An exposed leucine, flanked by other nonpolar side chains and ringed by charged ones, marks the site on this target, a bacterial transcriptional regulator of the PadR family. The binder is a helical protein of 91 residues that meets the site with its first and third helices.

Target sequence: MADTNILKHLPLTEATYYILLALVAPKHGYAVMQDAEDISQGTIRLAPGTLYGALSTLENNGLISMVGKEGRRKIYQITETGIRVLLGQIQRMEIMLQSAAKNFDLWQERTAEEESHD

Starting binder: DKELAENIMRDIRIIGKLFSLAYRQSLDKDEEDLKEFNRIAKEMLKVLRKAAKDGISPEEAKRLEKEKNRLLIEAFTVIYKIMQKNAKKKQ

Predicted complex (target, then binder):
């Protein structure tokens, strides 16, 4: 079923989800902040302190790692564990959408039955 | 290995859906993105085929899972590139 190593990391916050997604490509923290805002269409905006706190937590949990430096800037990238966690979160969000769609279908069926009494 | 094969099938389904959504929204419909994703998907199917065999050793299962994770990173890289292009064109 699910990899037991990843279950302890789920669910992700929305901000953490976009940070992991951005770190599929290696980059430094400021670039992560910009990318998260871009791919979330502005629904997530990260302050630098919040970003670097999240990066530290993700690195301590083994979901990202430092893969290089450019001068004083650390370059991060998602790990294999991080990819599995990211996929686990996406599966959870897919379940949320499916359950919502099922409930809307039931609502539409009841409405149609009531209207067919003409 | 039934569990490993099921995990790989789930992963293939998810990345396929993500690629399709990103590609449909792209303005350029870049054929090289499609070719690259299809190559990765074919490699994932080869890993699935091996993982679905009965009686694979723990060492082989671990090797297949590591190969699958590498292919996932490649797939997400293609998807992410398309997502970035789509986001920039909306600015």
């Amino acid at each position: 079923m699910a990899d037991t190593n990843i279950l302890k990391h789920l669910p992700l916050t929305e901000a953490t989800y976009y940070i992991l997604l951005a770190l599929v490509a290696p980059k430094h923290g400021y670039a992560v902040m910009q990318d998260a805002e871009d791919i979330s269409q502005g629904t997530i905006r990260l302050a630098p302190g919040t970003l670097y706190g999240a990066l530290s937590t993700l690195e301590n949990n083994g979901l990202i790692s430092m893969v290089g430096k450019e001068g004083r800037r650390k370059i991060y990238q998602i790990t294999e564990t991080g990819i599995r966690v990211l996929l686990g979160q996406i599966q959870r969000m897919e379940i949320m959408l499916q359950s919502a769609a099922k409930n809307f279908d039931l609502w539409q069926e009841r409405t149609a039955e009531e209207e067919s009494h003409d | 290995d039934k569990e490993l094969a099921e995990n790989i099938m789930r992963d293939i389904r998810i990345i396929g859906k993500l690629f399709s959504l990103a590609y449909r929204q792209s303005l350029d419909k870049d054929e090289e993105d499609l070719k690259e994703f299809n190559r990765i998907a074919k490699e994932m199917l080869k890993v699935l085929r091996k993982a679905a065999k009965d009686g694979i050793s723990p060492e082989e299962a671990k090797r297949l899972e590591k190969e699958k994770n590498r292919l996932l990173i490649e797939a997400f890289t293609v998807i992410y590139k398309i997502m970035q292009k789509n986001a920039k064109k909306k600015q």

Every structure and every effect on binding described here is computed, not measured. Each trial edits the incumbent, the best design so far, and is compared with it.

## Trial 1: position 3

The edit is E to D at position 3, in the binder's first helix, where E3 grazes the target's M1 and A2. Predicted binding is essentially unchanged, and the incumbent stays. D3 makes no lasting contact, which suggests that the original touch contributes little.

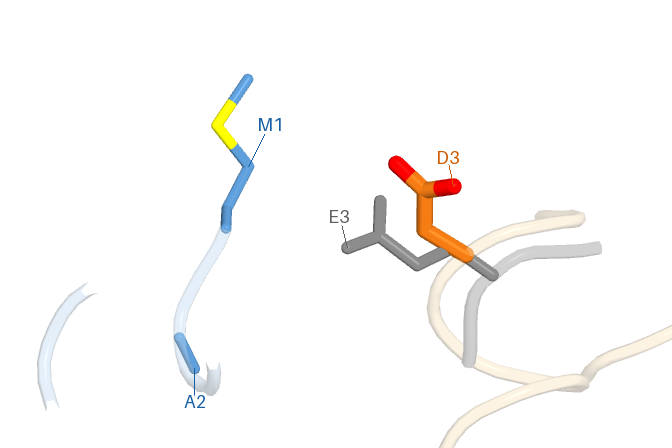
E to D at position 3 beside target M1 and A2, with the old side chain gray, the new one orange and target residues blue. In every panel, a dashed line is a polar contact in that particular model; the text counts only contacts that most of the models share.

## Trial 2: position 80

The edit is Y to D at position 80, in the third helix. Y80 rests against the target's L21, A22, D35 and I39 and hydrogen bonds to K27 and D35. The variant is predicted to bind worse and is dropped. The model cannot place it reliably on the target. Aspartate probably suits this spot poorly, since it brings a negative charge to nonpolar side chains and the acidic D35.

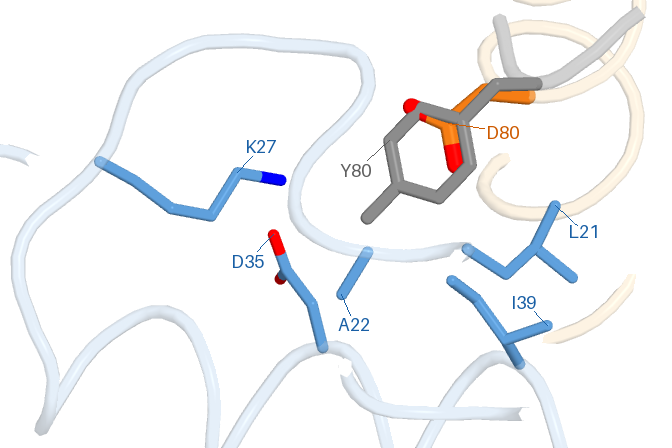
Y to D at position 80, with target L21, A22, K27, D35 and I39.

## Trial 3: position 69

N69, in the third helix, lies against the target's E80. The edit, N to S at position 69, is neither favored nor disfavored by the calculation and is not kept. Serine still reaches E80, so that contact seems not to need the amide. Contacts appear elsewhere, including a hydrogen bond from binder R10 to target Q91, without a net gain.

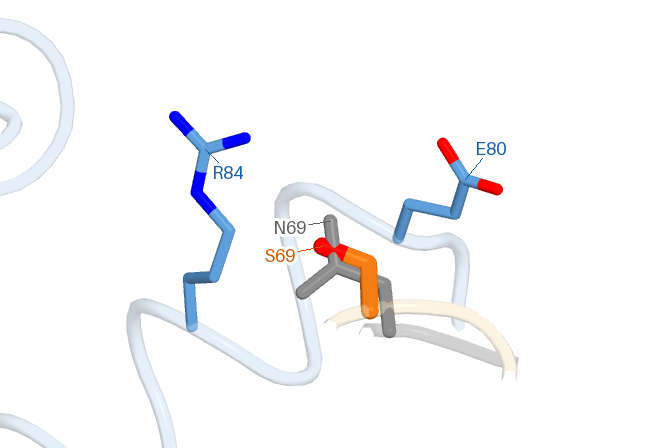
N to S at position 69, with target E80 and R84.

## Trial 4: position 76

The edit is F to G at position 76. This third-helix ring nestles among the target's L21, V24, I83, L86, L87 and I90. The change is expected to reduce affinity and is discarded. No dependable bound arrangement emerges. Glycine presumably leaves the hydrophobic patch unfilled, and it may also loosen the helix.

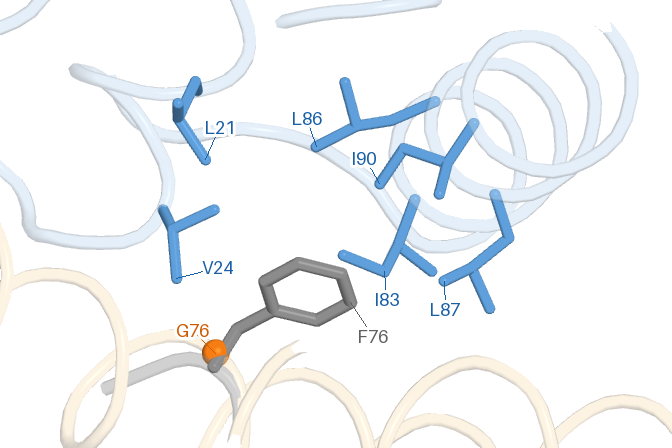
F to G at position 76, with target L21, V24, I83, L86, L87 and I90.

## Trial 5: position 83

Binder M83, farther along the third helix, only brushes the target's L21. With M to K at position 83, the design is less likely to bind, by the model, and the incumbent stands. The variant's placement is uncertain. So faint a contact hardly explains the result, though a charge may be unwelcome beside the nonpolar patch.

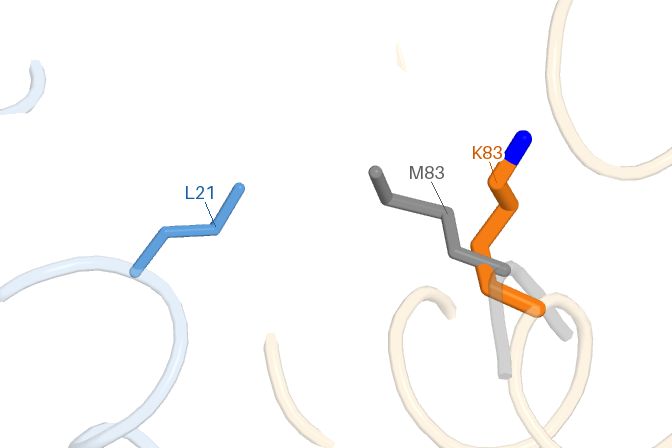
M to K at position 83 near target L21, with the variant laid onto the earlier design's pose.

## Trial 6: position 69

The edit is N to D at position 69, where the asparagine touches target E80. The calculation finds little difference, so N69 remains. Aspartate forms a salt bridge with the target's R84 but also sits close to the negative E80. Attraction and repulsion may roughly cancel.

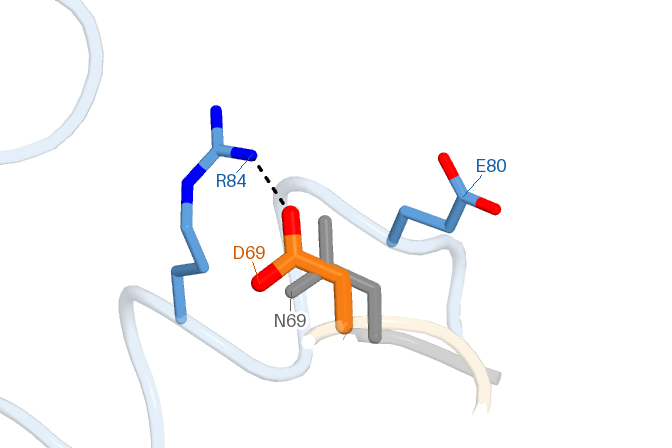
N to D at position 69, with target E80 and R84.

## Trial 7: positions 17 and 91

Two edits come together, K to I at position 17 and Q to N at position 91. K17, in the first helix, forms a salt bridge with target E94, while the binder's terminal Q91 has no stable partner. The pair is disfavored by the calculation and set aside. The model settles on no trustworthy complex. Loss of the salt bridge is a plausible cause, but neither edit is tested alone.

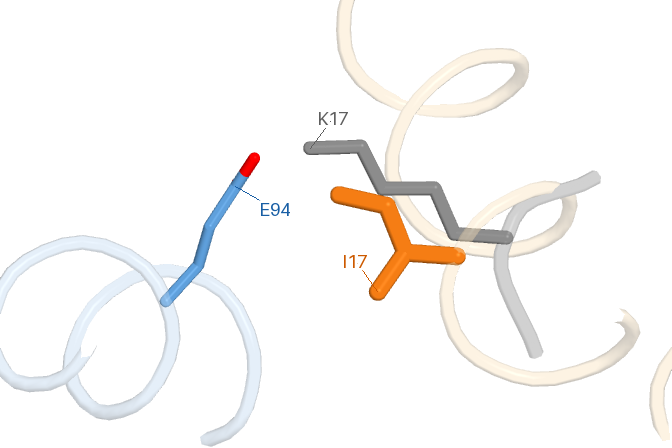
K to I at position 17, with target E94.

## Trial 8: position 13

The edit is R to V at position 13, one helical turn from K17. R13 also forms a salt bridge with target E94. Expected affinity holds about level, and the edit is not adopted. Valine makes no persistent contact, so this bridge appears dispensable, perhaps because K17 is still available to pair with E94.

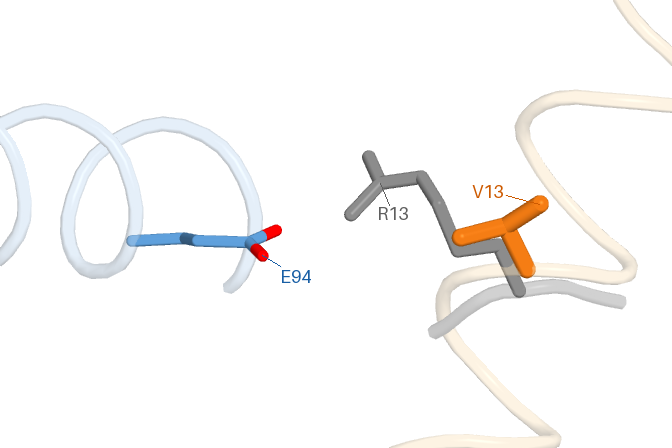
R to V at position 13, with target E94.

## Trial 9: position 80

The edit is Y to V at position 80, replacing the ring that touches target L21, A22, D35 and I39 and hydrogen bonds to K27 and D35. This design is predicted to bind far better and becomes the incumbent.

V80 sits against the target's L21, V24 and I39. Elsewhere, binder N69 reaches target I83, binder I73 reaches target I78, and binder R10 hydrogen bonds to target Q91. A compact nonpolar side chain probably lets the helix seat more closely. Since valine also gives up the tyrosine's hydrogen bonds, the trouble with aspartate in trial 2 is more likely its charge than the loss of those bonds.

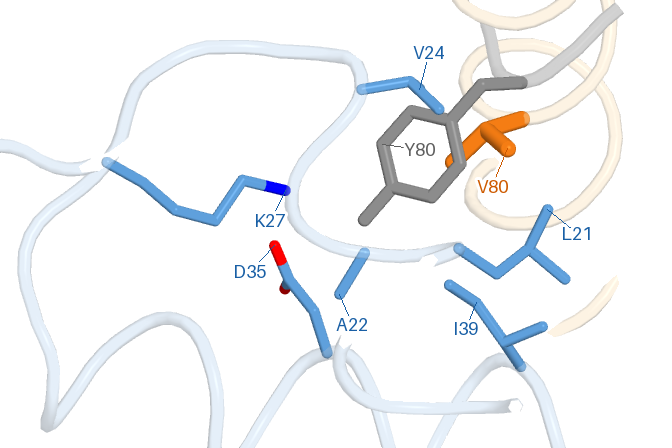
Y to V at position 80, with target L21, A22, V24, K27, D35 and I39.

## Trial 10: positions 17 and 90

The edits are K to R at position 17 and K to R at position 90. K17 pairs with target E94, and K90, at the end of the third helix, hydrogen bonds to target Q41. Together they leave the prediction much as it was, and neither is kept. R17 preserves the salt bridge, while R90 loses hold of Q41. Either basic residue appears able to serve E94.

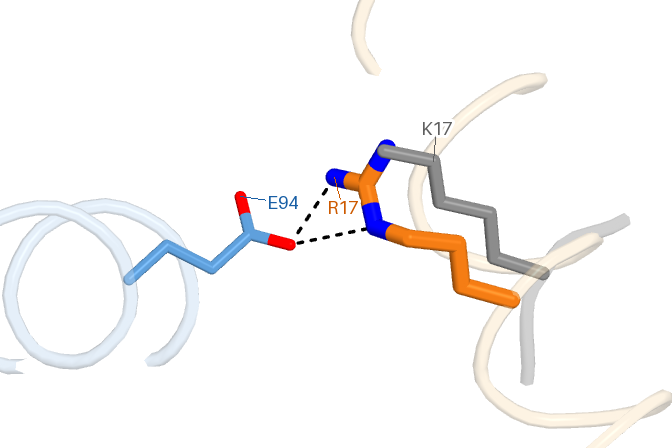
K to R at position 17, with target E94.

## Trial 11: position 77

T77, next to F76 in the third helix, makes only glancing contact with the target's V24 and A25. The edit, T to Q at position 77, is expected to enhance affinity and is carried forward. Glutamine lies against V24 and hydrogen bonds to its backbone. The longer side chain apparently spans a gap that threonine cannot, finding a polar partner at the edge of the hydrophobic patch.

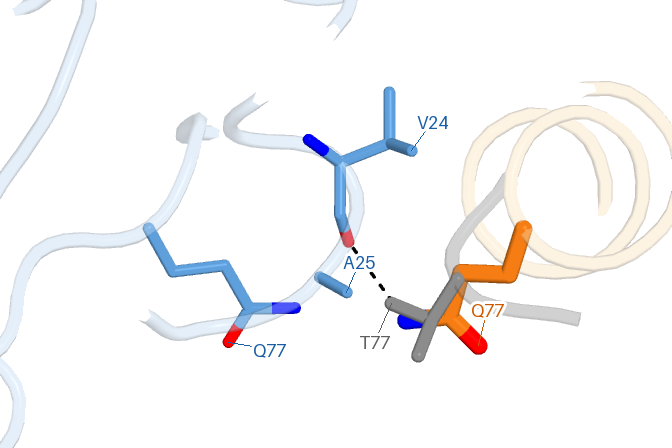
T to Q at binder position 77, with the target's V24, A25 and Q77.

## Trial 12: positions 1 and 4

The edits are D to E at position 1 and L to M at position 4, at the start of the binder, where neither residue holds a target contact. The variant is about as likely to bind, by the model, and the incumbent is retained. Both new residues stay out of the interface. Binder K66 slips off target E80, at no evident cost.

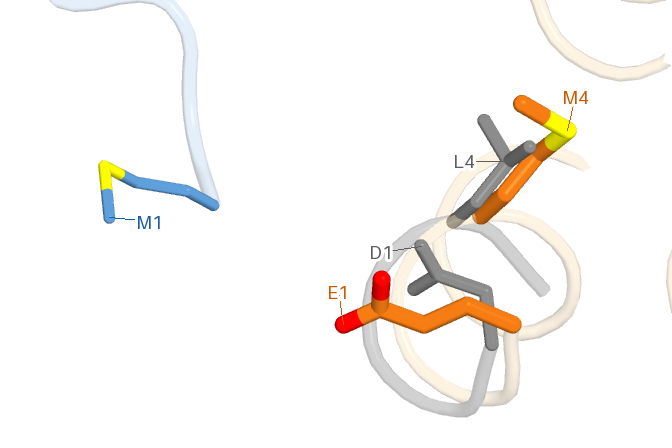
D to E at position 1 and L to M at position 4, with target M1.

## Trial 13: position 45

The edit is L to R at position 45, in the second helix, where the leucine has no regular contact with the target. It is expected neither to help nor to hurt and is left behind. Arginine finds no partner either, consistent with a position outside the interface.

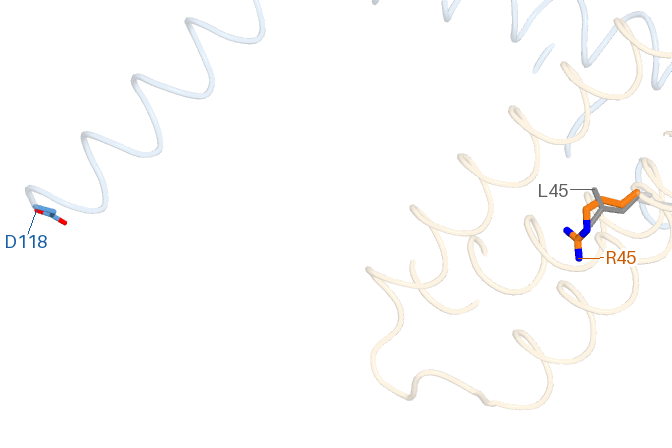
L to R at position 45, with target D118.

## Trial 14: position 90

Here K to R at position 90 is made alone. In the current incumbent, K90 only skims target Q41. Predicted affinity scarcely moves, so lysine stays. R90 has no stable contact, supporting the view that the link to Q41 matters little.

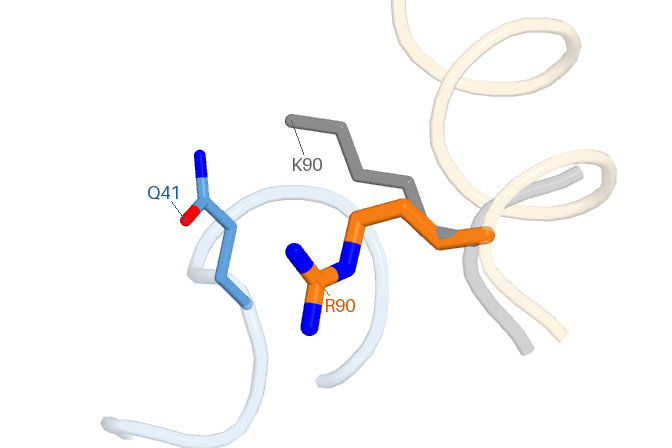
K to R at position 90, with target Q41.

## Trial 15: position 20

S20, in the first helix, does not consistently touch the target. The edit is S to N at position 20. The calculation shows no clear preference, and serine is kept. Asparagine likewise engages nothing, so the interface probably does not register the exchange.

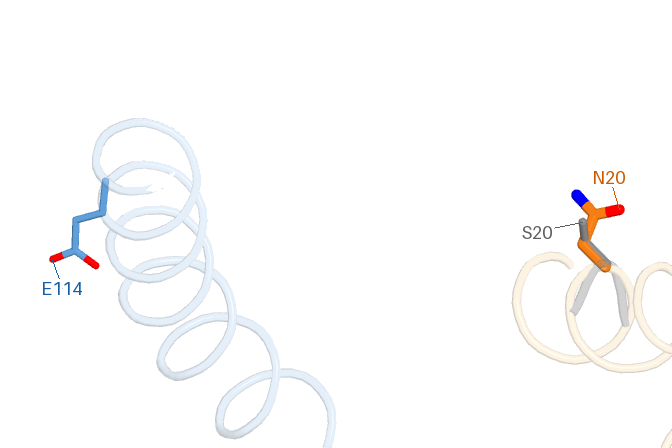
S to N at position 20, with target E114.

## Trial 16: position 3

The edit is E to M at position 3, where the glutamate now rests on target M1. The design is predicted to bind about equally well and does not displace the incumbent. Methionine loses the contact. As in trial 1, the start of the target's chain seems to offer little grip.

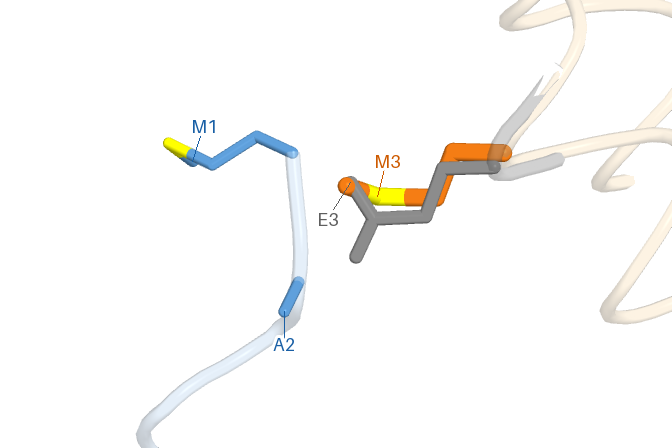
E to M at position 3, with target M1 and A2.

## Trial 17: position 66

K66, in the third helix, leans on target E80. The edit, K to R at position 66, has no appreciable predicted effect and is not retained. Arginine makes the same contact, as might be expected of another long, positive side chain.

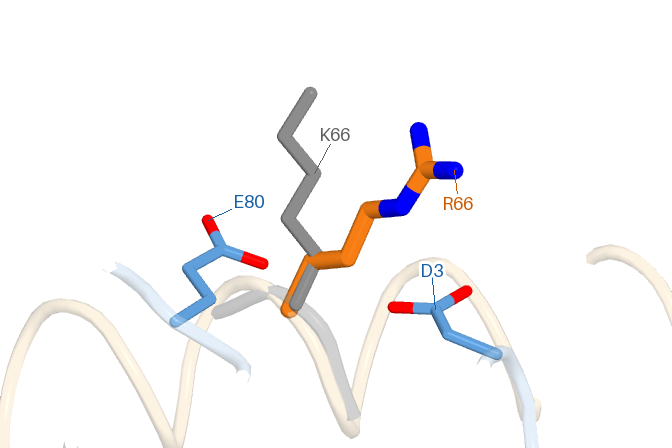
K to R at position 66, with target D3 and E80.

## Trial 18: positions 69 and 84

The edits are N to A at position 69 and Q to I at position 84, both in the third helix. N69 touches the target's E80, I83 and R84, while Q84 hydrogen bonds to target D35 and lies against I39. The combination is favored by the calculation and becomes the incumbent.

A69 keeps only the contact with E80, and I84 packs against D35 and I39. Binder K88 gains a salt bridge to target D38, binder I14 reaches target Q91, and binder E65 is no longer close to the like-charged target D3. Isoleucine may extend the nonpolar surface begun by V80, and alanine may steady the helix, but the credit cannot be divided between them.

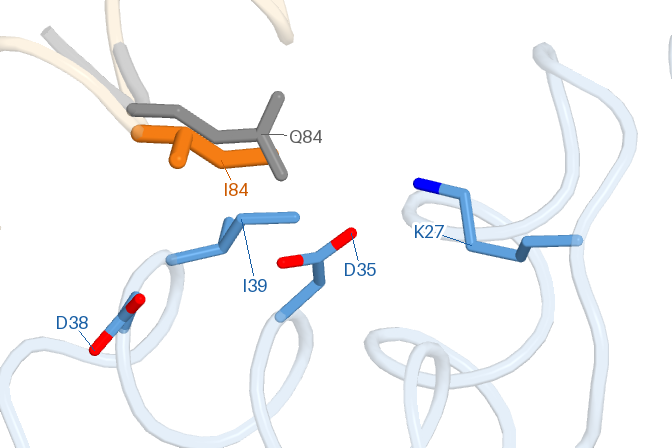
Q to I at position 84, with target K27, D35, D38 and I39.

## Trial 19: positions 7 and 65

The edits are N to L at position 7 and E to M at position 65. N7, in the first helix, grazes target M1, and E65, in the third, forms a salt bridge with target R84. Expected affinity is about the same, and neither edit is adopted. L7 brushes target D3, and M65 lies along R84. Binder R10 gains contacts with target L87 and Q91 as binder I14 loses Q91. The new packing may offset the lost salt bridge.

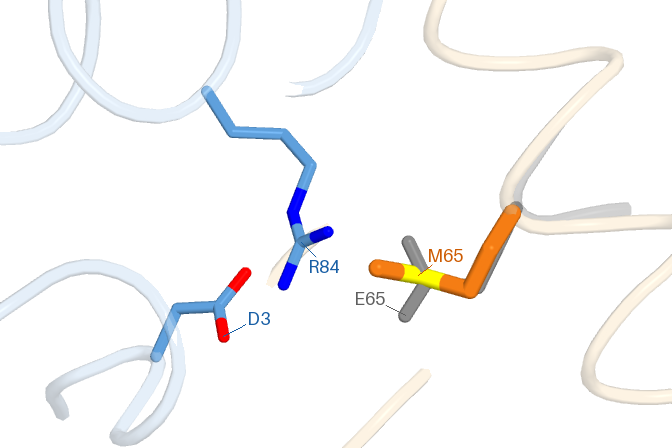
E to M at position 65, with target D3 and R84.

## What the target asks of a binder

The best design is the one from trial 18, predicted to bind far better than the start, with a confidently modelled interface. It carries Y to V at position 80, T to Q at position 77, N to A at position 69 and Q to I at position 84.

Final binder: DKELAENIMRDIRIIGKLFSLAYRQSLDKDEEDLKEFNRIAKEMLKVLRKAAKDGISPEEAKRLEKEKARLLIEAFQVIVKIMIKNAKKKQ

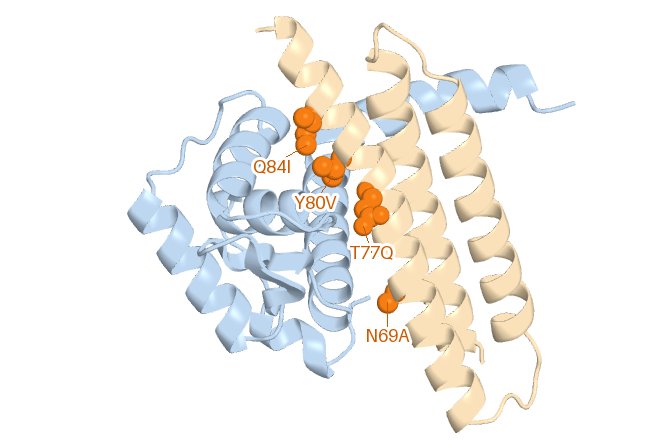
The final complex, with the target pale blue, the binder pale orange and side chains that differ from the start as orange spheres.

The predictions favor a nonpolar core built mainly on the third helix. A large hydrophobic side chain, here F76, fills the patch around the target's L21, V24, I83, L86, L87 and I90, supported by binder I14, L72 and I73. Position 80 does best with compact valine against target L21, V24 and I39. Isoleucine at 84 continues that surface, though it is favored only in company with alanine at 69.

At the rim, the predictions favor glutamine at 77, reaching the backbone of target V24, and are consistent with keeping lysine or arginine at 17, opposite target E94. Binder K88 and E65 pair with target D38 and R84, although the latter bridge appears replaceable. The edits tried at binder positions 1, 3, 4, 13, 20, 45, 66 and 90 make little computed difference. The changes to avoid, by the model, are stripping the side chain from position 76, placing aspartate at 80 or lysine at 83 and, less certainly, removing the positive charge at 17.